The starting design is an antibody Fv modelled against a mannosyl-glycoprotein endo-beta-N-acetylglucosamidase-like domain-containing protein from Verrucomicrobiota.

Target: MSTLSDTYASQFHACAIRPEHAAAVQAEAERIRLHRQRYATVAAQFTGMPWWVPGILHSLESGLSFHQNLHNGAPLSARTVQIPRDRPIAGTPPFTWEESAREALVCGGLDQITDWSPGQALATFENYNGTGYRKRGVPSPYLWSFTDQYRCGRYTADGRYDPLAVSRQCGCAALLKIIF

Starting design: VH: EVQLVESGPALVKPTQTLTLTCSFSGFSLDDNIFSVSWIRQPPGKALEWLALIEKYFNDEYITYSSSLKTRLTISKDTSKSQVVLTMTNMDPVDTATYYCARDLSGKPRRIHGLELWGRGTLVTVSS VL: QPVLTQPPSASGTPGQRVTISCSGSSSNIGAYDVSWYQQVPGTAPKLLIYGNNNRPSGVPDRFSGSKSATSASLAISGLQSEDEADYYCAATDPSLRVPNVFGGGTKLTVL

Here is the predicted structure of the unmutated complex.
């Protein structure tokens, strides 16, 4: 019986970055690598977490800004007010990005993950973002955008899934394909 | 299709307790992440945020407007896909259209905004 | 005494460009993204701009947002009669601990 992790591992192995997006994926992966040591500092506080886990999430959630928290992109000058609220729990503002990012990963349950093979990593990233696409049975652009595993379809501002709308954000799988 | 609909009494007498229900279709309160707010608008006046209830994985949060905190209670009933607002000791100044609104799940977390609004329900407080 | 200050009214003629301002502080507008809502009389508010300058699907490109320092601006180019509405800005205010503090609103009249 195949698990979701097994399914995503097979998809990841088979996927290719779309040629029209290759330069954009490469550029974002280079930006992530530029700050590898900061990501490694955060990841080292967790059992078995690769440095690229906080890096990929930082790209998807905060546009690689070290002035914004990993929780929801809010400033580091105060505990969060928007969801997730009142984070970080410990310490006093202003926060360093690293201390805030560690708390964001714990808040999202990533401290419970010790297997970071591609299938499990992608399932974990999807859980971090939300499982709306999984529940609908369509590819998540958060994971698969810019790869051949995704063509179109996304949730729009009116709360609808629009099967023709196209995500313009580089997906987790595309980044992981280059970083590996 | 995702929809929010407010329901409750159109007329309330001073000192009574108002109970408003926000009913959902097209999404689930079981999702890992959601945020639902109540906002009111007195006739001809500005929007005023009242309260929210939200979920973030295993954590739930409730926040009230500080000026109305002692009068407000918000709760959810996941099995009915409903959020309920209760406001005690109603006064004629509380006459307003009451809206529920939510952030949509499935978007990157750094995108914020009340993207889905109910049509609103007018509550008149009069003897 | 809204935390976010908007002019109470604005007006323009069809085809004009109109701007609506929203003034706040370094802790709210200066640090958090601004959203804008359009409310046609008798209807619920509708999200018009999020993340300072992004339009939801279905919002015409003649609506645009910008932010500088502690102030945000909504611009409407090519003004049309259906743009007659109330416009509200919103942002997070960390001192009040409120995720969506609304401005006082601006009534736009199309002459």
């Amino acid at each position: 019986m195949s698990t979701l992790s097994d399914t995503y591992a097979s998809q990841f192995h088979a996927c290719a970055i779309r040629p029209e997006h290759a330069a954009a994926v490469q550029a974002e992966a280079e930006r992530i690598r530029l700050h590898r040591q900061r990501y490694a500092t955060v990841a080292a506080q967790f059992t078995g977490m690769p440095w690229w886990v906080p890096g990929i999430l930082h790209s998807l959630e905060s546009g690689l800004s070290f002035h914004q928290n990993l929780h929801n992109g809010a400033p580091l000058s105060a505990r969060t007010v928007q969801i997730p609220r009142d984070r970080p729990i410990a310490g006093t503002p202003p926060f360093t990005w690293e201390e805030s990012a560690r708390e964001a990963l714990v808040c999202g349950g990533l401290d419970q993950i010790t297997d970071w093979s591609p299938g499990q990593a992608l399932a974990t990233f999807e859980n971090y973002n939300g499982t709306g696409y999984r529940k609908r049975g369509v590819p998540s652009p958060y994971l698969w955008s810019f790869t051949d595993q995704y063509r179109c379809g996304r949730y729009t501002a009116d709360g609808r899934y629009d099967p023709l709308a196209v995500s313009r954000q580089c997906g987790c799988a595309a980044l992981l394909k280059i970083i590996f | 299709e995702v929809q929010l609909v407010e329901s409750g009494p159109a007329l309330v007498k001073p000192t009574q307790t108002l109970t408003l229900t926000c009913s959902f279709s097209g999404f689930s309160l079981d999702d890992n992440i959601f945020s639902v707010s109540w906002i009111r608008q007195p006739p001809g006046k500005a929007l005023e945020w009242l309260a929210l209830i939200e979920k973030y994985f295993n954590d739930e949060y409730i926040t009230y407007s500080s000026s109305l905190k002692t009068r407000l209670t918000i709760s959810k009933d996941t099995s009915k896909s409903q959020v309920v607002l209760t406001m005690t000791n109603m006064d004629p100044v509380d006459t307003a259209t009451y809206y529920c609104a939510r952030d949509l799940s499935g978007k990157p977390r750094r995108i914020h905004g009340l993207e889905l609004w109910g049509r609103g329900t007018l509550v008149t407080v009069s003897s | 005494q809204p935390v976010l200050t908007q002019p109470p009214s604005a007006s323009g003629t069809p085809g004009q460009r109109v701007t609506i301002s929203c003034s706040g502080s370094s802790s709210n507008i200066g640090a958090y993204d601004v959203s804008w809502y359009q409310q046609v009389p008798g209807t619920a508010p509708k999200l018009l701009i999020y993340g300072n300058n992004n339009r939801p699907s279905g919002v015409p490109d003649r609506f645009s947002g910008s932010k500088s320092a502690t102030s945000a601006s909504l611009a409407i180019s090519g003004l049309q009669s259906e743009d007659e509405a109330d416009y509200y800005c919103a942002a997070t205010d960390p001192s009040l601990r409120v995720p969506n503090v609304f401005g006082g609103g601006t009534k736009l009249t199309v002459l």

H: and L: mark the binder's heavy and light chains, and unprefixed residues are the target's. Numbering is sequential along each chain. CDR-H2 and CDR-L3 meet the target loop from R79 to R87, while CDR-H3 reaches E61, N72, Q82 and Y128. All structures and outcomes here are computed predictions, untested by experiment. Each variant is compared with its parent, the best design so far.

## Variant 1

Problem: H:Y56 in CDR-H2 packs against I83, P84 and C107. H:R109 in CDR-H3 forms a salt bridge with E61, hydrogen-bonds to the H71 backbone and touches Y128. Do H:Y56D and H:R109E weaken predicted binding?

Solution: Yes, greatly, and no reliable pose emerges. Burying an acid against nonpolar residues and facing E61 with a like charge could each be responsible.

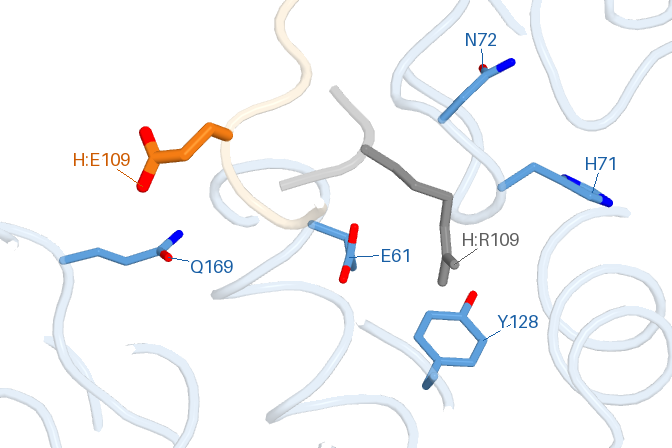
H:R109E laid onto the parent's pose near E61, H71, N72, Y128 and Q169, with the old side chain gray, the new one orange and target residues blue. Throughout, dashed lines are the polar contacts of just the one model drawn; the discussion ignores those that don't recur across predictions.

## Variant 2

Problem: H:H112 in CDR-H3 packs against and hydrogen-bonds with N72 and Q82. True or false: H:H112T costs predicted binding.

Solution: True, and the loss is large. The binder cannot be placed confidently, perhaps because threonine is too short to span these residues.

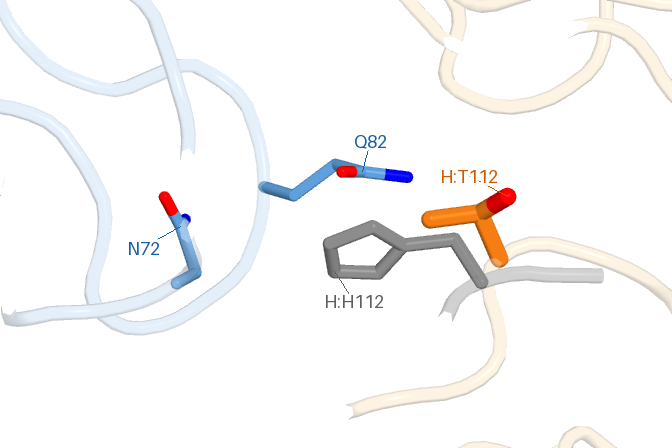
H:H112T beside N72 and Q82.

## Variant 3

Problem: H:K107 in CDR-H3 grazes N129, and L:P94 in CDR-L3 grazes V81. Do H:K107R and L:P94S gain or lose predicted affinity?

Solution: They gain it, and this variant becomes the parent. Both new residues remain marginal contacts. Elsewhere, H:R109 picks up N72 and L:R97 packs against R79, while H:V2 leaves G159. The benefit may be indirect and cannot be assigned to either replacement.

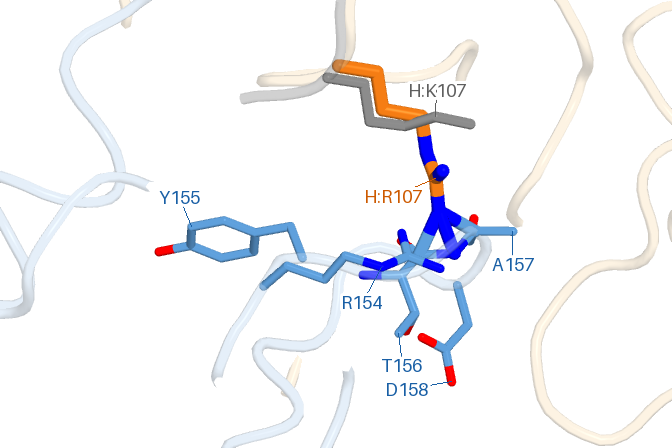
H:K107R with target residues R154 to D158.

## Variant 4

Problem: H:F34 in CDR-H1 brushes I83, and H:D59 in CDR-H2 forms a salt bridge with R87. What is the net predicted effect of H:F34H and H:D59S?

Solution: A large loss of binding. Neither new residue keeps a steady contact, and the bridge between H:D31 and K135 also disappears. Losing these charge pairs is a plausible cause, though the histidine may contribute.

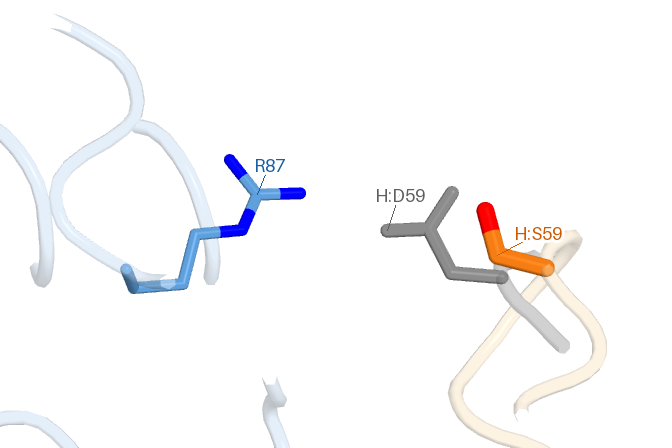
H:D59S beside R87.

## Variant 5

Problem: H:Y56 lies against I83, P84 and C107, while H:R102 in CDR-H3 has no steady target contact. Do H:Y56F and H:R102H improve predicted binding?

Solution: No, it worsens. Phenylalanine keeps the same packing, and histidine stays clear of the target. H:L104 loses A157, but H:R109 regains its bonds to E61 and H71, so the contacts offer no clear explanation.

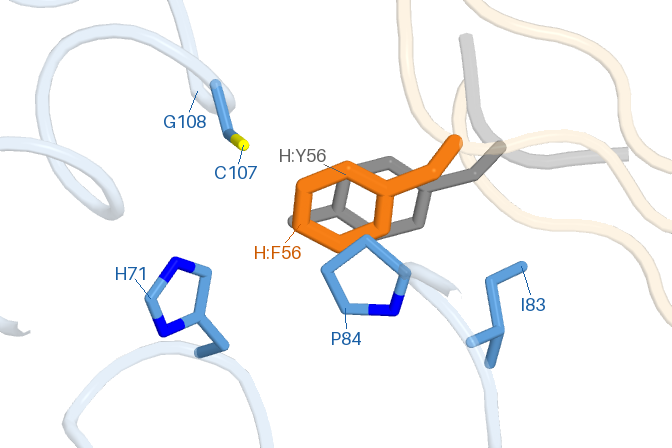
H:Y56F among H71, I83, P84, C107 and G108.

## Variant 6

Problem: L:Y32 in CDR-L1 rests on P75. Does L:Y32A make the binder less sticky in the model?

Solution: Yes, far less, with no dependable pose. Aromatic rings pack well against proline, and alanine probably leaves that surface uncovered.

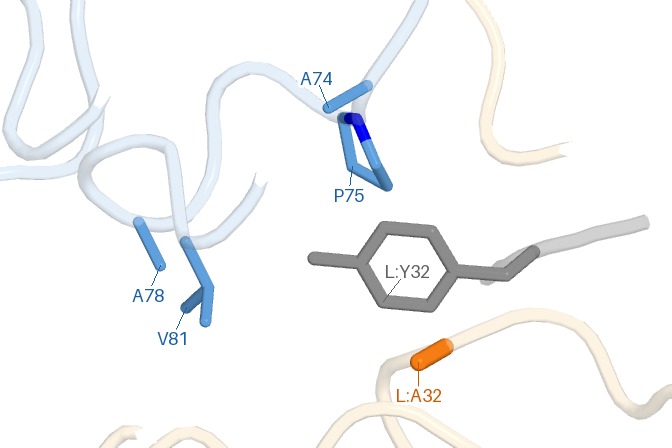
L:Y32A near A74, P75, A78 and V81.

## Variant 7

Problem: H:L52 in CDR-H2 makes no lasting target contact. True or false: H:L52Q sacrifices some predicted binding.

Solution: True. Glutamine makes no steady contact either, yet H:L104 loses A157 and L:R97 loses its packing on R79. The leucine may support the binding loops from within.

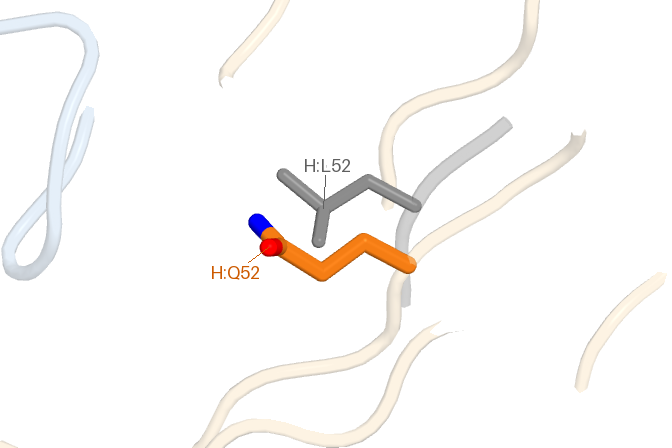
H:L52Q, with no target residue close enough to draw.

## Variant 8

Problem: H:I33 in CDR-H1 grazes I83 and N129. H:Y61 in CDR-H2 packs against P84 and R85 and hydrogen-bonds to R87. Does predicted affinity rise or fall with H:I33T and H:Y61F?

Solution: It falls. Phenylalanine keeps the packing and adds I83, but has no hydroxyl for R87. Threonine loses touch with the target, and the packing of H:T63 on R85 and H:H112 on Q82 lapses. Either replacement could be the cause.

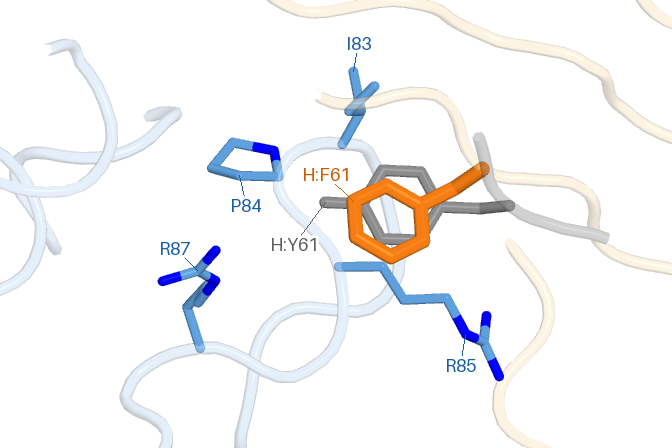
H:Y61F near I83, P84, R85 and R87.

## Variant 9

Problem: H:Y61 contacts P84, R85 and R87, and L:Y32 covers P75. H:R102 has no steady partner, and L:V98 in CDR-L3 brushes V81. How do H:Y61Q, H:R102K, L:Y32D and L:V98K change predicted binding overall?

Solution: It drops. Glutamine trades the tyrosine's contacts for a hydrogen bond to the R85 backbone, and the lysines add nothing. Aspartate abandons P75, and L:T92 loses its bond to Q82. Lost aromatic packing may outweigh new heavy-chain contacts with H71, I83 and N127.

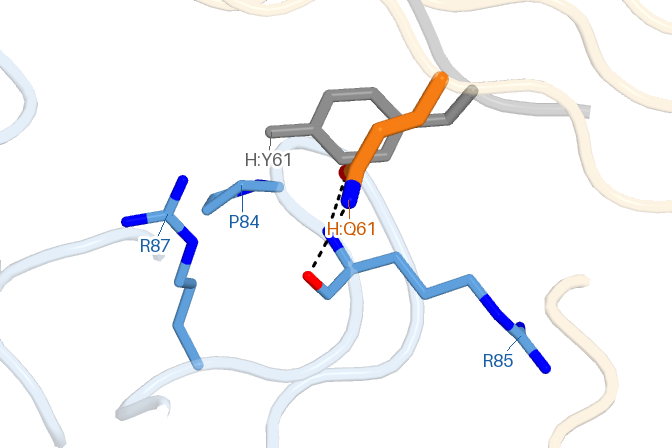
H:Y61Q near P84, R85 and R87.

## Variant 10

Problem: In the current parent, H:H112 packs against Q82. Is H:H112Q expected to bind better?

Solution: No, worse. Glutamine only skims N72 and Q82. L:P99 gains contact with Q82, but packing on A157 and R79 is lost elsewhere. Like threonine, glutamine lacks the ring that may help seat this loop.

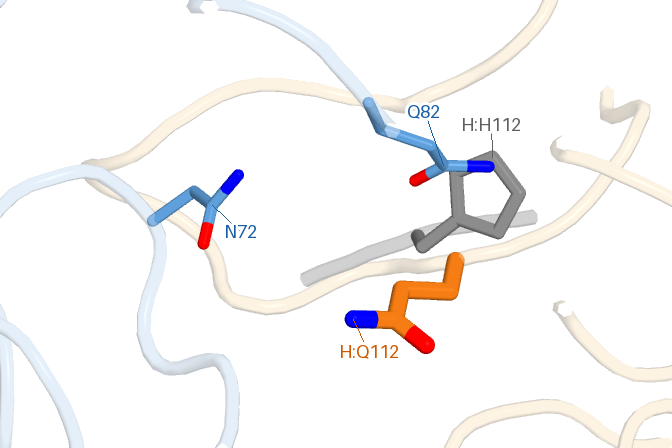
H:H112Q beside N72 and Q82.

## Variant 11

Problem: H:Y61 contacts P84, R85 and R87. H:D103 and H:I111 in CDR-H3 have no steady partners, and L:A31 in CDR-L1 grazes P75. Do H:Y61E, H:D103M, H:I111L and L:A31V reduce predicted binding?

Solution: No, it increases, and this variant becomes the parent. Methionine packs against I83, valine against P75 and glutamate against R85, while leucine makes no steady contact. H:S35 and H:E54 engage I83 more closely, although H:H112 and L:T92 lose contacts with Q82. Added nonpolar packing and an acid near arginines are plausible benefits, but no replacement is tested alone.

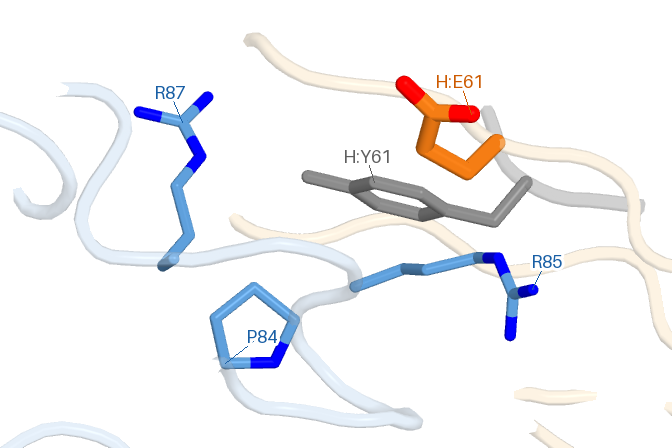
H:Y61E near P84, R85 and R87.

## Variant 12

Problem: H:I33 brushes I83, Y128 and N129, H:L52 now touches Q82, and L:P56 in CDR-L2 rests on A157. L:R97 in CDR-L3 hydrogen-bonds to R79, T80 and R85, packs against V81 and pairs with D86. True or false: H:I33W, H:L52Y, L:P56V and L:R97I together cost predicted binding.

Solution: True, and heavily, leaving no trustworthy pose. Isoleucine cannot supply arginine's polar bonds, and the bulky aromatics may also crowd the interface.

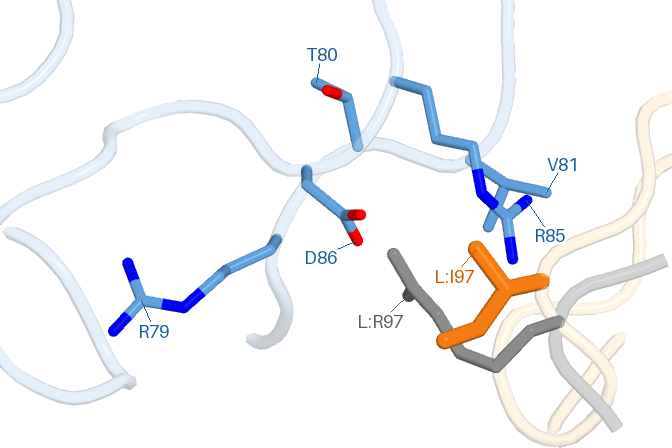
L:R97I laid onto the parent's pose near R79, T80, V81, R85 and D86.

## Variant 13

Problem: H:N58 in CDR-H2 has no steady target contact. Does H:N58K gain or lose predicted affinity?

Solution: It gains a great deal and becomes the parent. Lysine has no steady contact either. H:Y56 now packs against H71 and L:T92 recovers its bond to Q82, while H:R110 loses a backbone bond with N72. A shift in the loops is possible, but these changes hardly explain so large a gain.

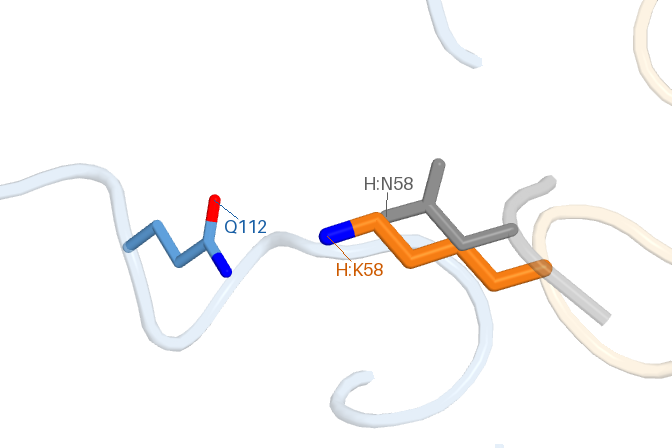
H:N58K with target residue Q112.

## Variant 14

Problem: L:R97 still bonds to the R79 and T80 backbone, lies against V81 and forms a salt bridge with D86. What net effect is predicted for L:R97N?

Solution: A large loss, with no confident placement of the binder. Asparagine, like isoleucine, probably lacks the reach and charge that this site favors.

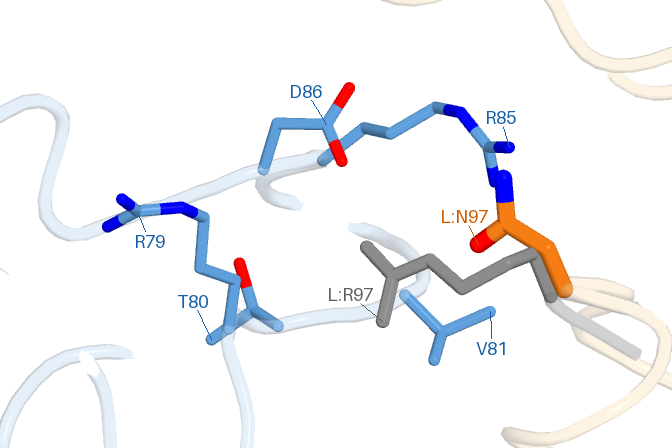
L:R97N laid onto the parent's pose near R79, T80, V81, R85 and D86.

## What the predictions favor

The best design is variant 13, which carries H:N58K, H:Y61E, H:D103M, H:K107R, H:I111L, L:A31V and L:P94S. It has a confident modelled interface and is predicted to bind far better than the start.

Final design: VH: EVQLVESGPALVKPTQTLTLTCSFSGFSLDDNIFSVSWIRQPPGKALEWLALIEKYFKDEEITYSSSLKTRLTISKDTSKSQVVLTMTNMDPVDTATYYCARMLSGRPRRLHGLELWGRGTLVTVSS VL: QPVLTQPPSASGTPGQRVTISCSGSSSNIGVYDVSWYQQVPGTAPKLLIYGNNNRPSGVPDRFSGSKSATSASLAISGLQSEDEADYYCAATDSSLRVPNVFGGGTKLTVL

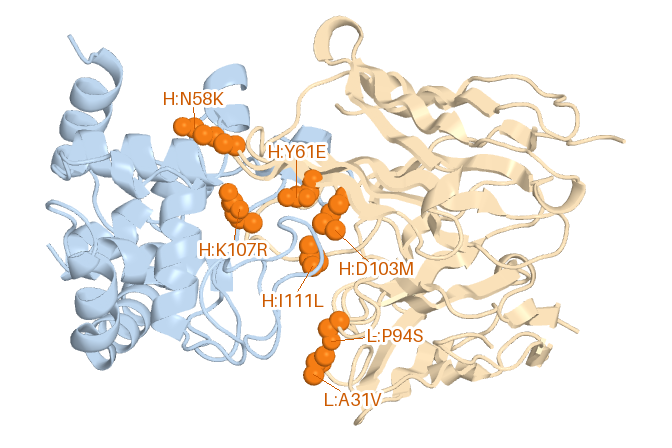
The whole final complex, with the target pale blue, the binder pale orange and changed side chains as orange spheres.

The predictions favor a binder that grips the R79 to R87 loop with both chains. Single replacements most directly support a long cationic side chain at L:97 for D86 and the nearby backbone, and an aromatic ring at L:32 over P75. They also favor lysine at H:58, leucine over glutamine at H:52, and histidine at H:112, although none holds a firm target contact in the final model.

Combined replacements and the final pose give less direct support for aromatics at H:56 and H:57 against the patch of I83, P84, C107 and Y128. They also suggest acids at H:31 and H:59 for K135 and R87, and an arginine facing target E61, a role that passes from H:R109 to H:R107. The predictions disfavor shortening these anchors, removing their charges, or placing acids against the nonpolar patch or target E61.